Designing a minibinder against a bacterial HNH domain-containing protein

The surface covered by the binder was a mostly helical patch on a bacterial HNH domain-containing protein. One part presented aromatic rings among charged side chains, while another offered leucines and an alanine beside a short loop.

Target sequence: MPTTAAQHCMLCQRQVELTFHHLIPRKMHRRAFFKKHYDKAQLQAGIMLCRLCHKTIHRFYDEMTLAKEYNSLALLLTSEKVQQHIEWAKKQR

Starting binder, 67 residues: MDKAKLKRLLAEAKDIQRQKKEELAQNGLHADPGQMSKAAYRRYNRIAAKYRRKMEPVDAKVMKALQ

A model of the two together, with the target as the first chain:
Amino acid sequence: MPTTAAQHCMLCQRQVELTFHHLIPRKMHRRAFFKKHYDKAQLQAGIMLCRLCHKTIHRFYDEMTLAKEYNSLALLLTSEKVQQHIEWAKKQR
Amino acid sequence: MDKAKLKRLLAEAKDIQRQKKEELAQNGLHADPGQMSKAAYRRYNRIAAKYRRKMEPVDAKVMKALQ
Repeated sequence: MPTTAAQHCMLCQRQVELTFHHLIPRKMHRRAFFKKHYDKAQLQAGIMLCRLCHKTIHRFYDEMTLAKEYNSLALLLTSEKVQQHIEWAKKQR
Repeated sequence: MDKAKLKRLLAEAKDIQRQKKEELAQNGLHADPGQMSKAAYRRYNRIAAKYRRKMEPVDAKVMKALQ
């Protein structure tokens, strides 16, 4: 196994396979509001999440809500739904 | 970083978001940005950018704490 073994899901902290989550989801990048008011680095910003956590936050919140209300790791972690999910996910394989 | 520091950082993030929502409300900016007048849109963006800048150092510390 090649070794990003030191990397963890930024939500549940498990050392499992990771995917990239755009904090401003890519679907929103073409919207005039986001193009006009975020620079390229901000639009490209993201965190590494396992598939379970990544799917879960998209189930909890639509892409506009993620882009407007939960567009940083700290804000995601303040969500009670996300916190409850993280507690459960830590027990998974 | 310890769990108590993370808890304090998350409380700070929550407070920043609360202040943002209050300032938006005080300016009558409840609607989605796509439904605003041009002037309301500019004010919304100014307020949002202010609080994004306040959040950036908190978010960086949270990311570091979770590494």

All structures and binding effects described here came from computation, and none was measured in an experiment.

The starting binder used two helices and their connecting loop. The first helix lay along the target's E69, L75 and T78, while the second ran from its F33 and H37 to its L73 and A74. Each candidate was made from the best design so far.

The first candidate, N45K/R52Y, was predicted to bind worse than the start. On the second helix, lysine lay against the target's F33 and H37 but lost asparagine's hydrogen bond to H37. Tyrosine kept arginine's contact with target Y38 and added Q42 and N71. The extra packing may not have repaid the lost bond.

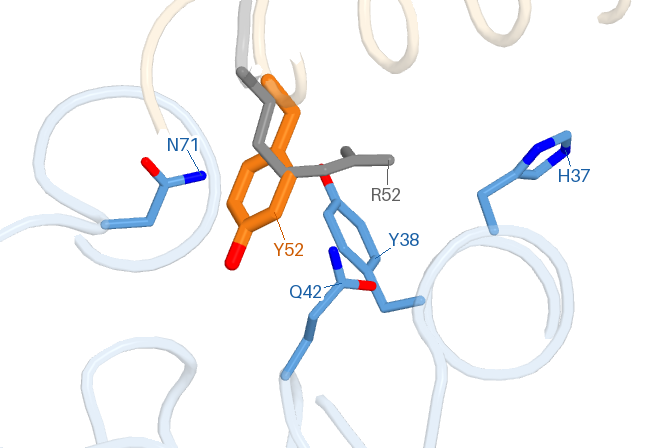
R52Y near target H37, Y38, Q42 and N71, with the old side chain gray, the new one orange and target residues blue. In every panel, a dashed line is a polar contact in that particular model; some don't hold up in repeat predictions, and the text doesn't count them.

With D32G/R52K/D59G, predicted binding was far weaker. The binder could not be placed reliably, leaving its new contacts unknown. Previously, D32 had grazed target K68, R52 had met Y38, and D59 had hydrogen-bonded to S72 and the backbone of L73 and A74. Losing that aspartate network was a plausible cause, though it was not tested alone.

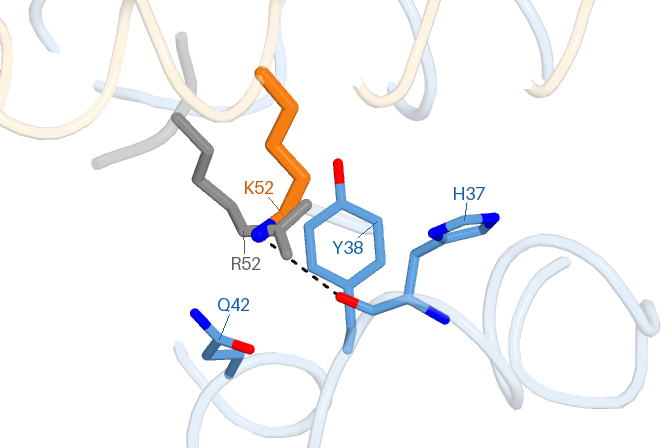
R52K beside target H37, Y38 and Q42.

Q17T/K20E, on the first helix, decreased predicted affinity. Glutamine had hydrogen-bonded to the backbone of target E69 and rested on L75, whereas threonine only brushed L75, perhaps for lack of reach. Position 20 lost a marginal contact with target K68, although binder R52 gained a bond to the backbone of H37.

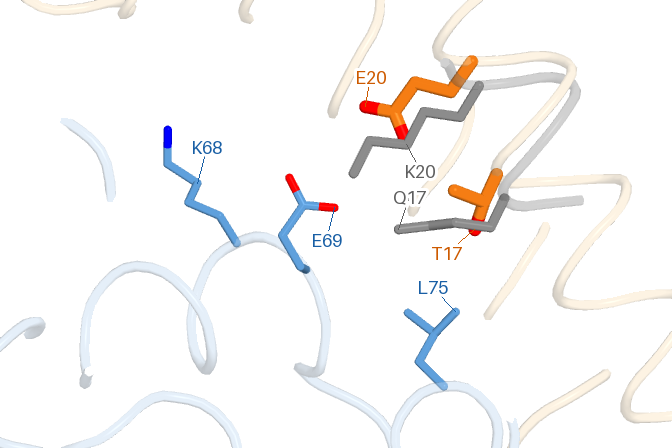
Q17T and K20E with target K68, E69 and L75.

V62W was predicted to diminish binding greatly. This second-helix valine had nestled against the target's L73 and A74, and with tryptophan no dependable binding arrangement emerged. The site probably lacked room for so large a ring.

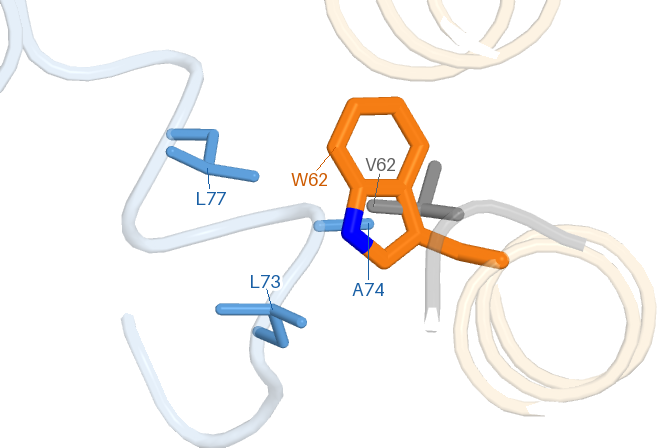
V62W near target L73, A74 and L77.

Q17H/M36E scored above the start and became the best design so far. Histidine kept the contact with target L75 and both packed against and hydrogen-bonded to E69, where glutamine had bonded to the backbone. Binder loop position 36 made no lasting contact before or after, so histidine seemed the likelier contributor, though neither mutation was isolated.

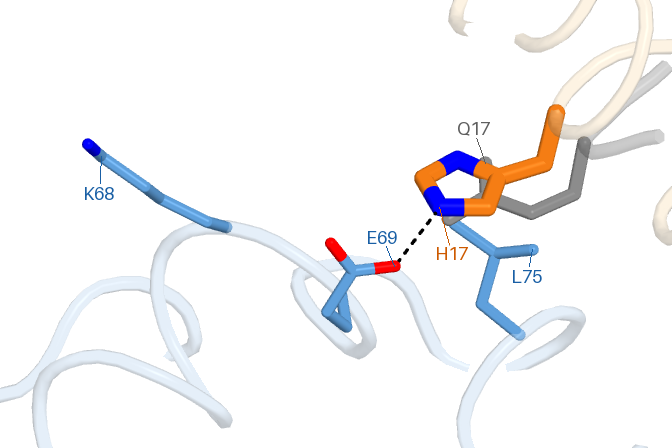
Q17H beside target K68, E69 and L75.

Y44E/M63V left predicted binding about unchanged and was not kept. Position 44 exchanged tyrosine's packing against target F33 and H37 for a salt bridge to K36. At position 63, the shorter valine still met target M10 but no longer L73. Gains and losses may have cancelled.

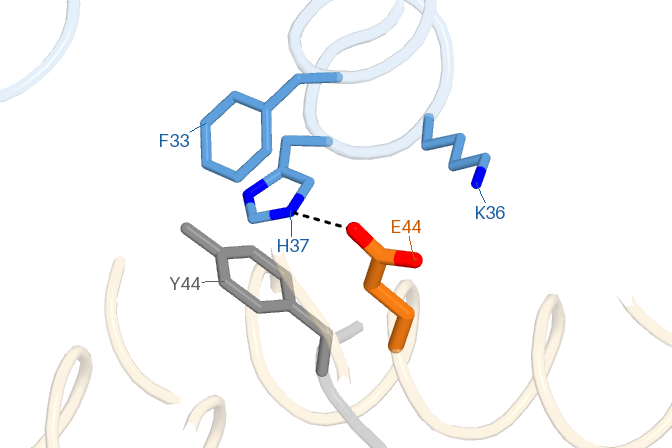
Y44E with target F33, K36 and H37.

L10F was predicted to bind worse. On the first helix, leucine had touched the target's A74, L77 and T78, while phenylalanine lost A74. The rigid ring may have fitted poorly against this helical surface.

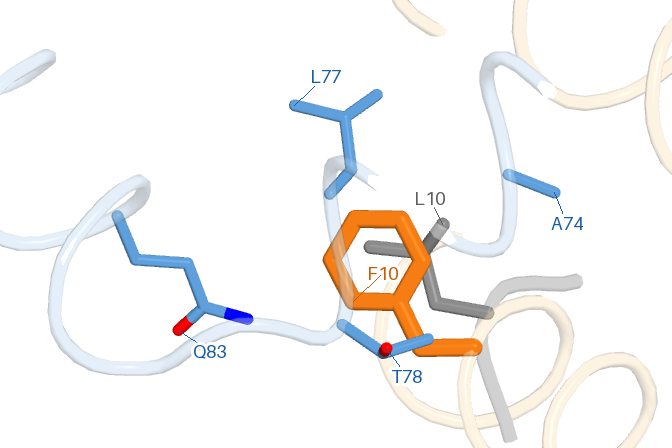
L10F near target A74, L77, T78 and Q83.

Predicted affinity also decreased with K21Q/Y41F. Neutral glutamine gave up lysine's salt bridge to target E69, while phenylalanine lay against target K36 and H37 as tyrosine had. This pointed toward the lost charge pair, without excluding a role for the missing hydroxyl.

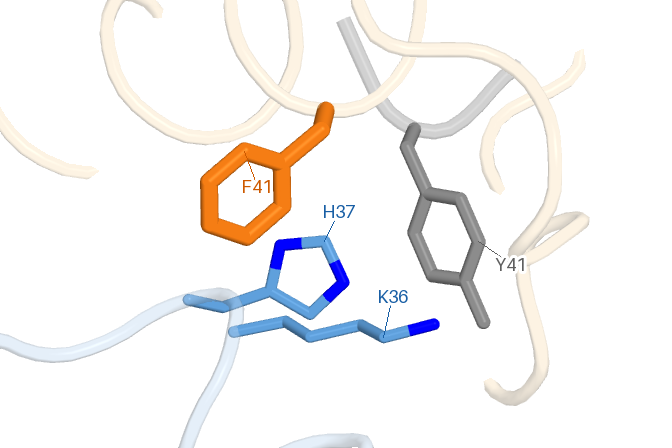
Y41F beside target K36 and H37.

L10H/Y41G scored below the best design so far. Histidine retained only T78 among leucine's target partners, and glycine hardly reached target K36 and H37. Glycine also tends to destabilize helices, so either mutation could have been responsible.

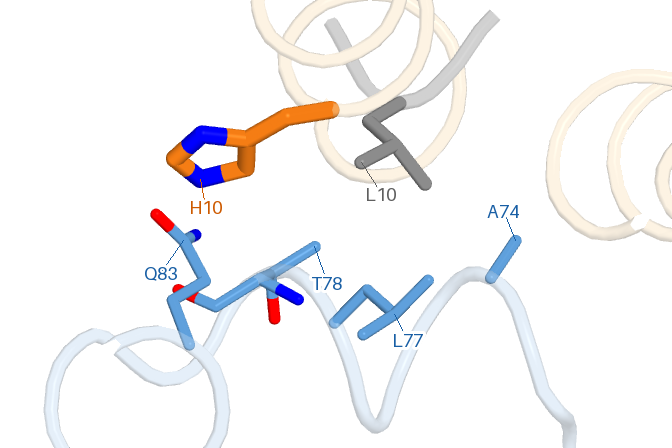
L10H with target A74, L77, T78 and Q83.

Y41T was predicted to boost binding and was carried forward. Threonine kept tyrosine's contact with target H37 but not K36, while binder N45, a helical turn away, gained a hydrogen bond to the K36 backbone. A compact side chain may have let the helix settle differently, without the flexibility of glycine.

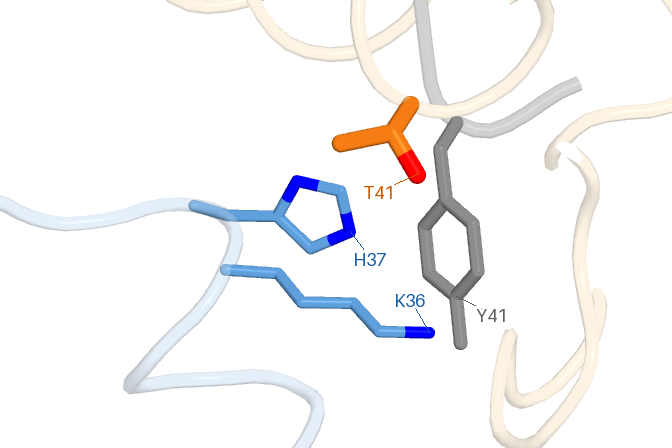
Y41T near target K36 and H37.

With L10S/N45R/A48L, predicted affinity increased, and all three mutations were kept. Arginine lost asparagine's hydrogen bond to target H37 but preserved the bond to the K36 backbone and added a salt bridge to D39. Leucine reached target H37 and Y38, which alanine had not. Serine held only target T78, yet nearby binder M1 now met E87 and K90, and binder K3 paired with E87. Several changes could therefore have contributed.

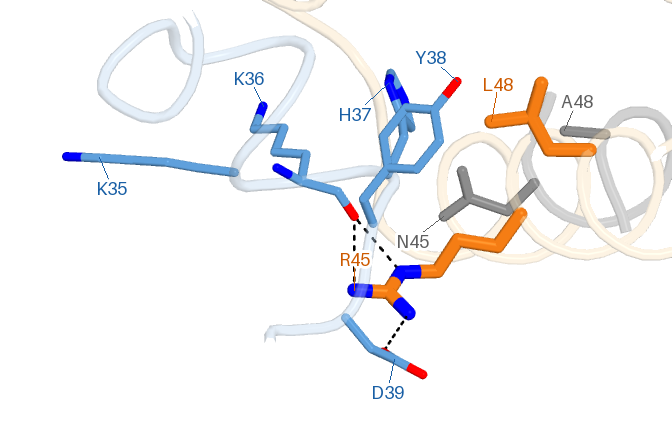
N45R and A48L with target K35, K36, H37, Y38 and D39.

P33V, in the binder's loop, scored about level and was set aside. Like proline, valine touched target A32 and F33 and bonded through its backbone to K36, though it lost the packing against K36. Either small nonpolar residue apparently sufficed.

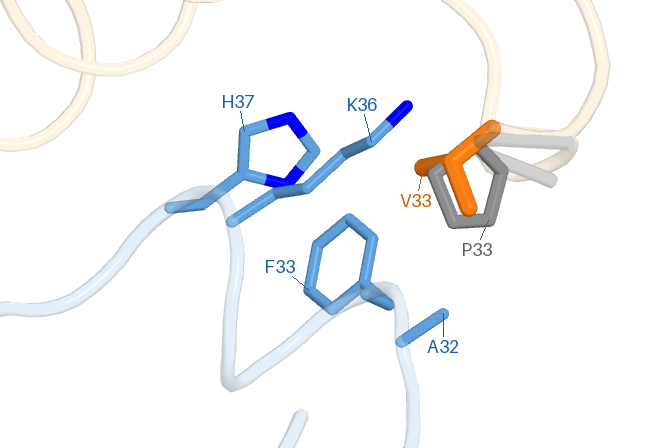
P33V beside target A32, F33, K36 and H37.

A31I made little difference to predicted binding, so alanine stayed. This loop residue had only skimmed target F33 and K68, and isoleucine merely skimmed F33. The added bulk seemed to find little to grip.

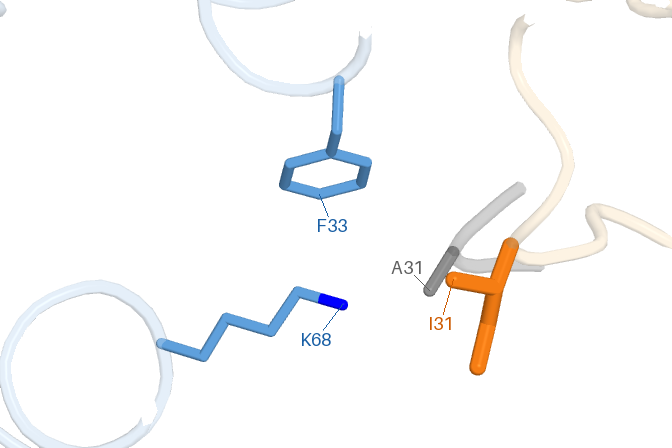
A31I near target F33 and K68.

The reversion L48A left predicted affinity essentially unchanged, and leucine was retained. Alanine gave up the packing against target H37 and Y38, so those contacts appeared dispensable. The earlier triple mutation thus probably owed its gain to L10S, N45R or both.

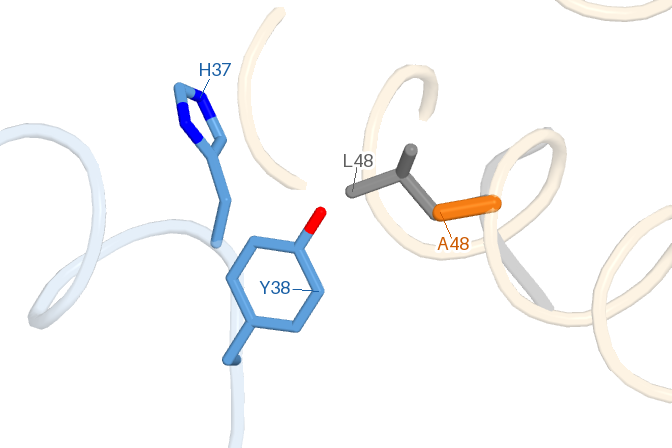
L48A with target H37 and Y38.

K21H/E36F was predicted to bind far worse. Histidine lost lysine's salt bridge to target E69. Binder E36 had by now come to rest on target H37 and hydrogen-bond to it, whereas phenylalanine only grazed K36, and binder P33 also lost contacts. Removing polar interactions at two separate sites may explain the large drop.

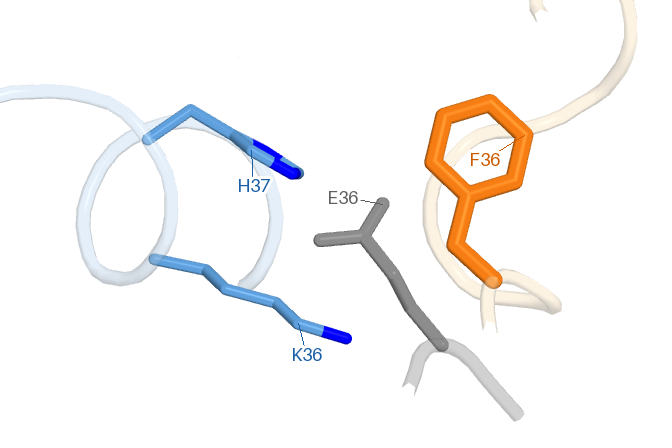
E36F beside target K36 and H37.

M55H/V58L/L66Y scored far below the best design so far. On the second helix, position 55 kept target L75 but lost A74, while position 58 still met A74. Tyrosine 66 touched target Q13, replacing leucine's packing against L73 and L77 and its backbone bond to K90. Binder D59 also lost its bond to S72, suggesting that the more polar or bulkier residues unseated the helix.

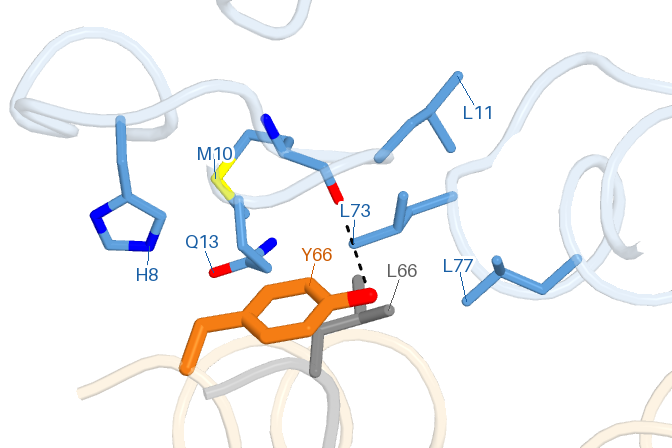
L66Y near target H8, M10, L11, Q13, L73 and L77, with the old binder laid onto the new pose.

Predicted binding was weaker with E36M/R45D. Methionine lost glutamate's hydrogen bond to target H37. Aspartate bonded to H37 but gave up arginine's links to target D39 and the K36 backbone. A negative charge near D39 was probably unfavorable, although the two effects were not separated.

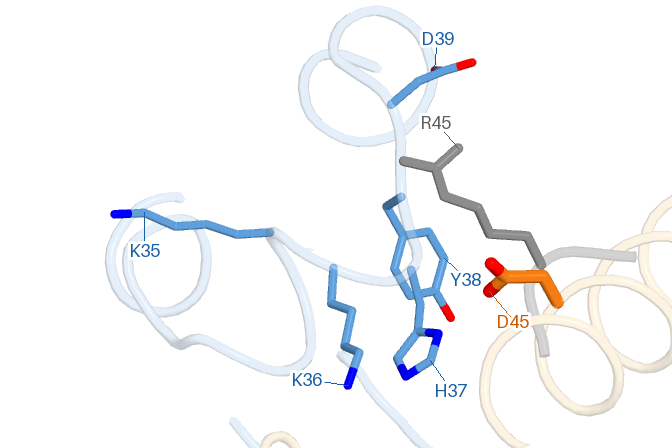
R45D with target K35, K36, H37, Y38 and D39.

L66W was predicted to diminish binding. Tryptophan touched target Q13, L77 and K90 but lost leucine's contact with L73, and binder M1 and K3 lost their hold around target E87. As with tyrosine, a large ring seemed unable to fill leucine's place.

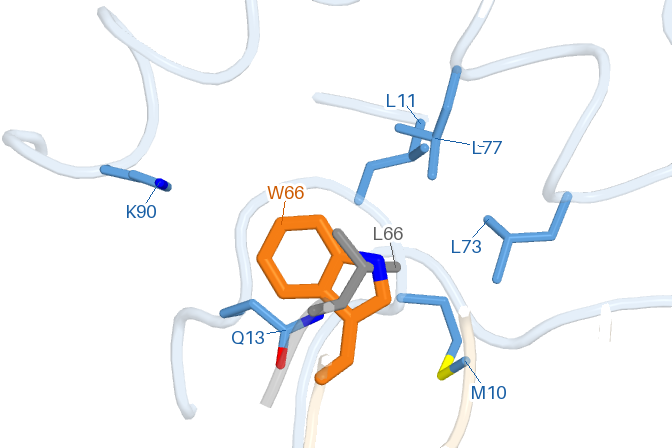
L66W near target M10, L11, Q13, L73, L77 and K90, with the old binder laid onto the new pose.

The best design overall carried L10S/Q17H/M36E/Y41T/N45R/A48L. It was predicted to bind far better than the start, with a confidently modelled interface.

Final sequence: MDKAKLKRLSAEAKDIHRQKKEELAQNGLHADPGQESKAATRRYRRILAKYRRKMEPVDAKVMKALQ

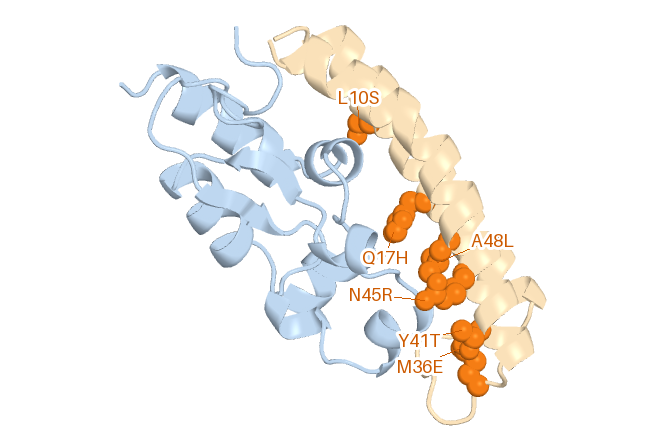
The final complex, with the target pale blue, the binder pale orange and side chains that differ from the start as orange spheres.

Against the target's L73, A74, L75 and L77, the predictions favored moderately sized nonpolar side chains, namely binder M55, V62 and L66, alongside D59 bonding to target S72 and the adjoining backbone. Elsewhere they favored polar partners: binder H17 and K21 for target E69, binder E36 for H37, and binder R45 for D39, although this evidence came from combined mutations. A compact threonine suited binder position 41, while positions 31, 33 and 48 tolerated the nonpolar alternatives tried. The predictions argued against large aromatic rings at binder positions 10, 62 and 66 and, less directly, against removing D59, neutralizing K21 or placing an acid at position 45.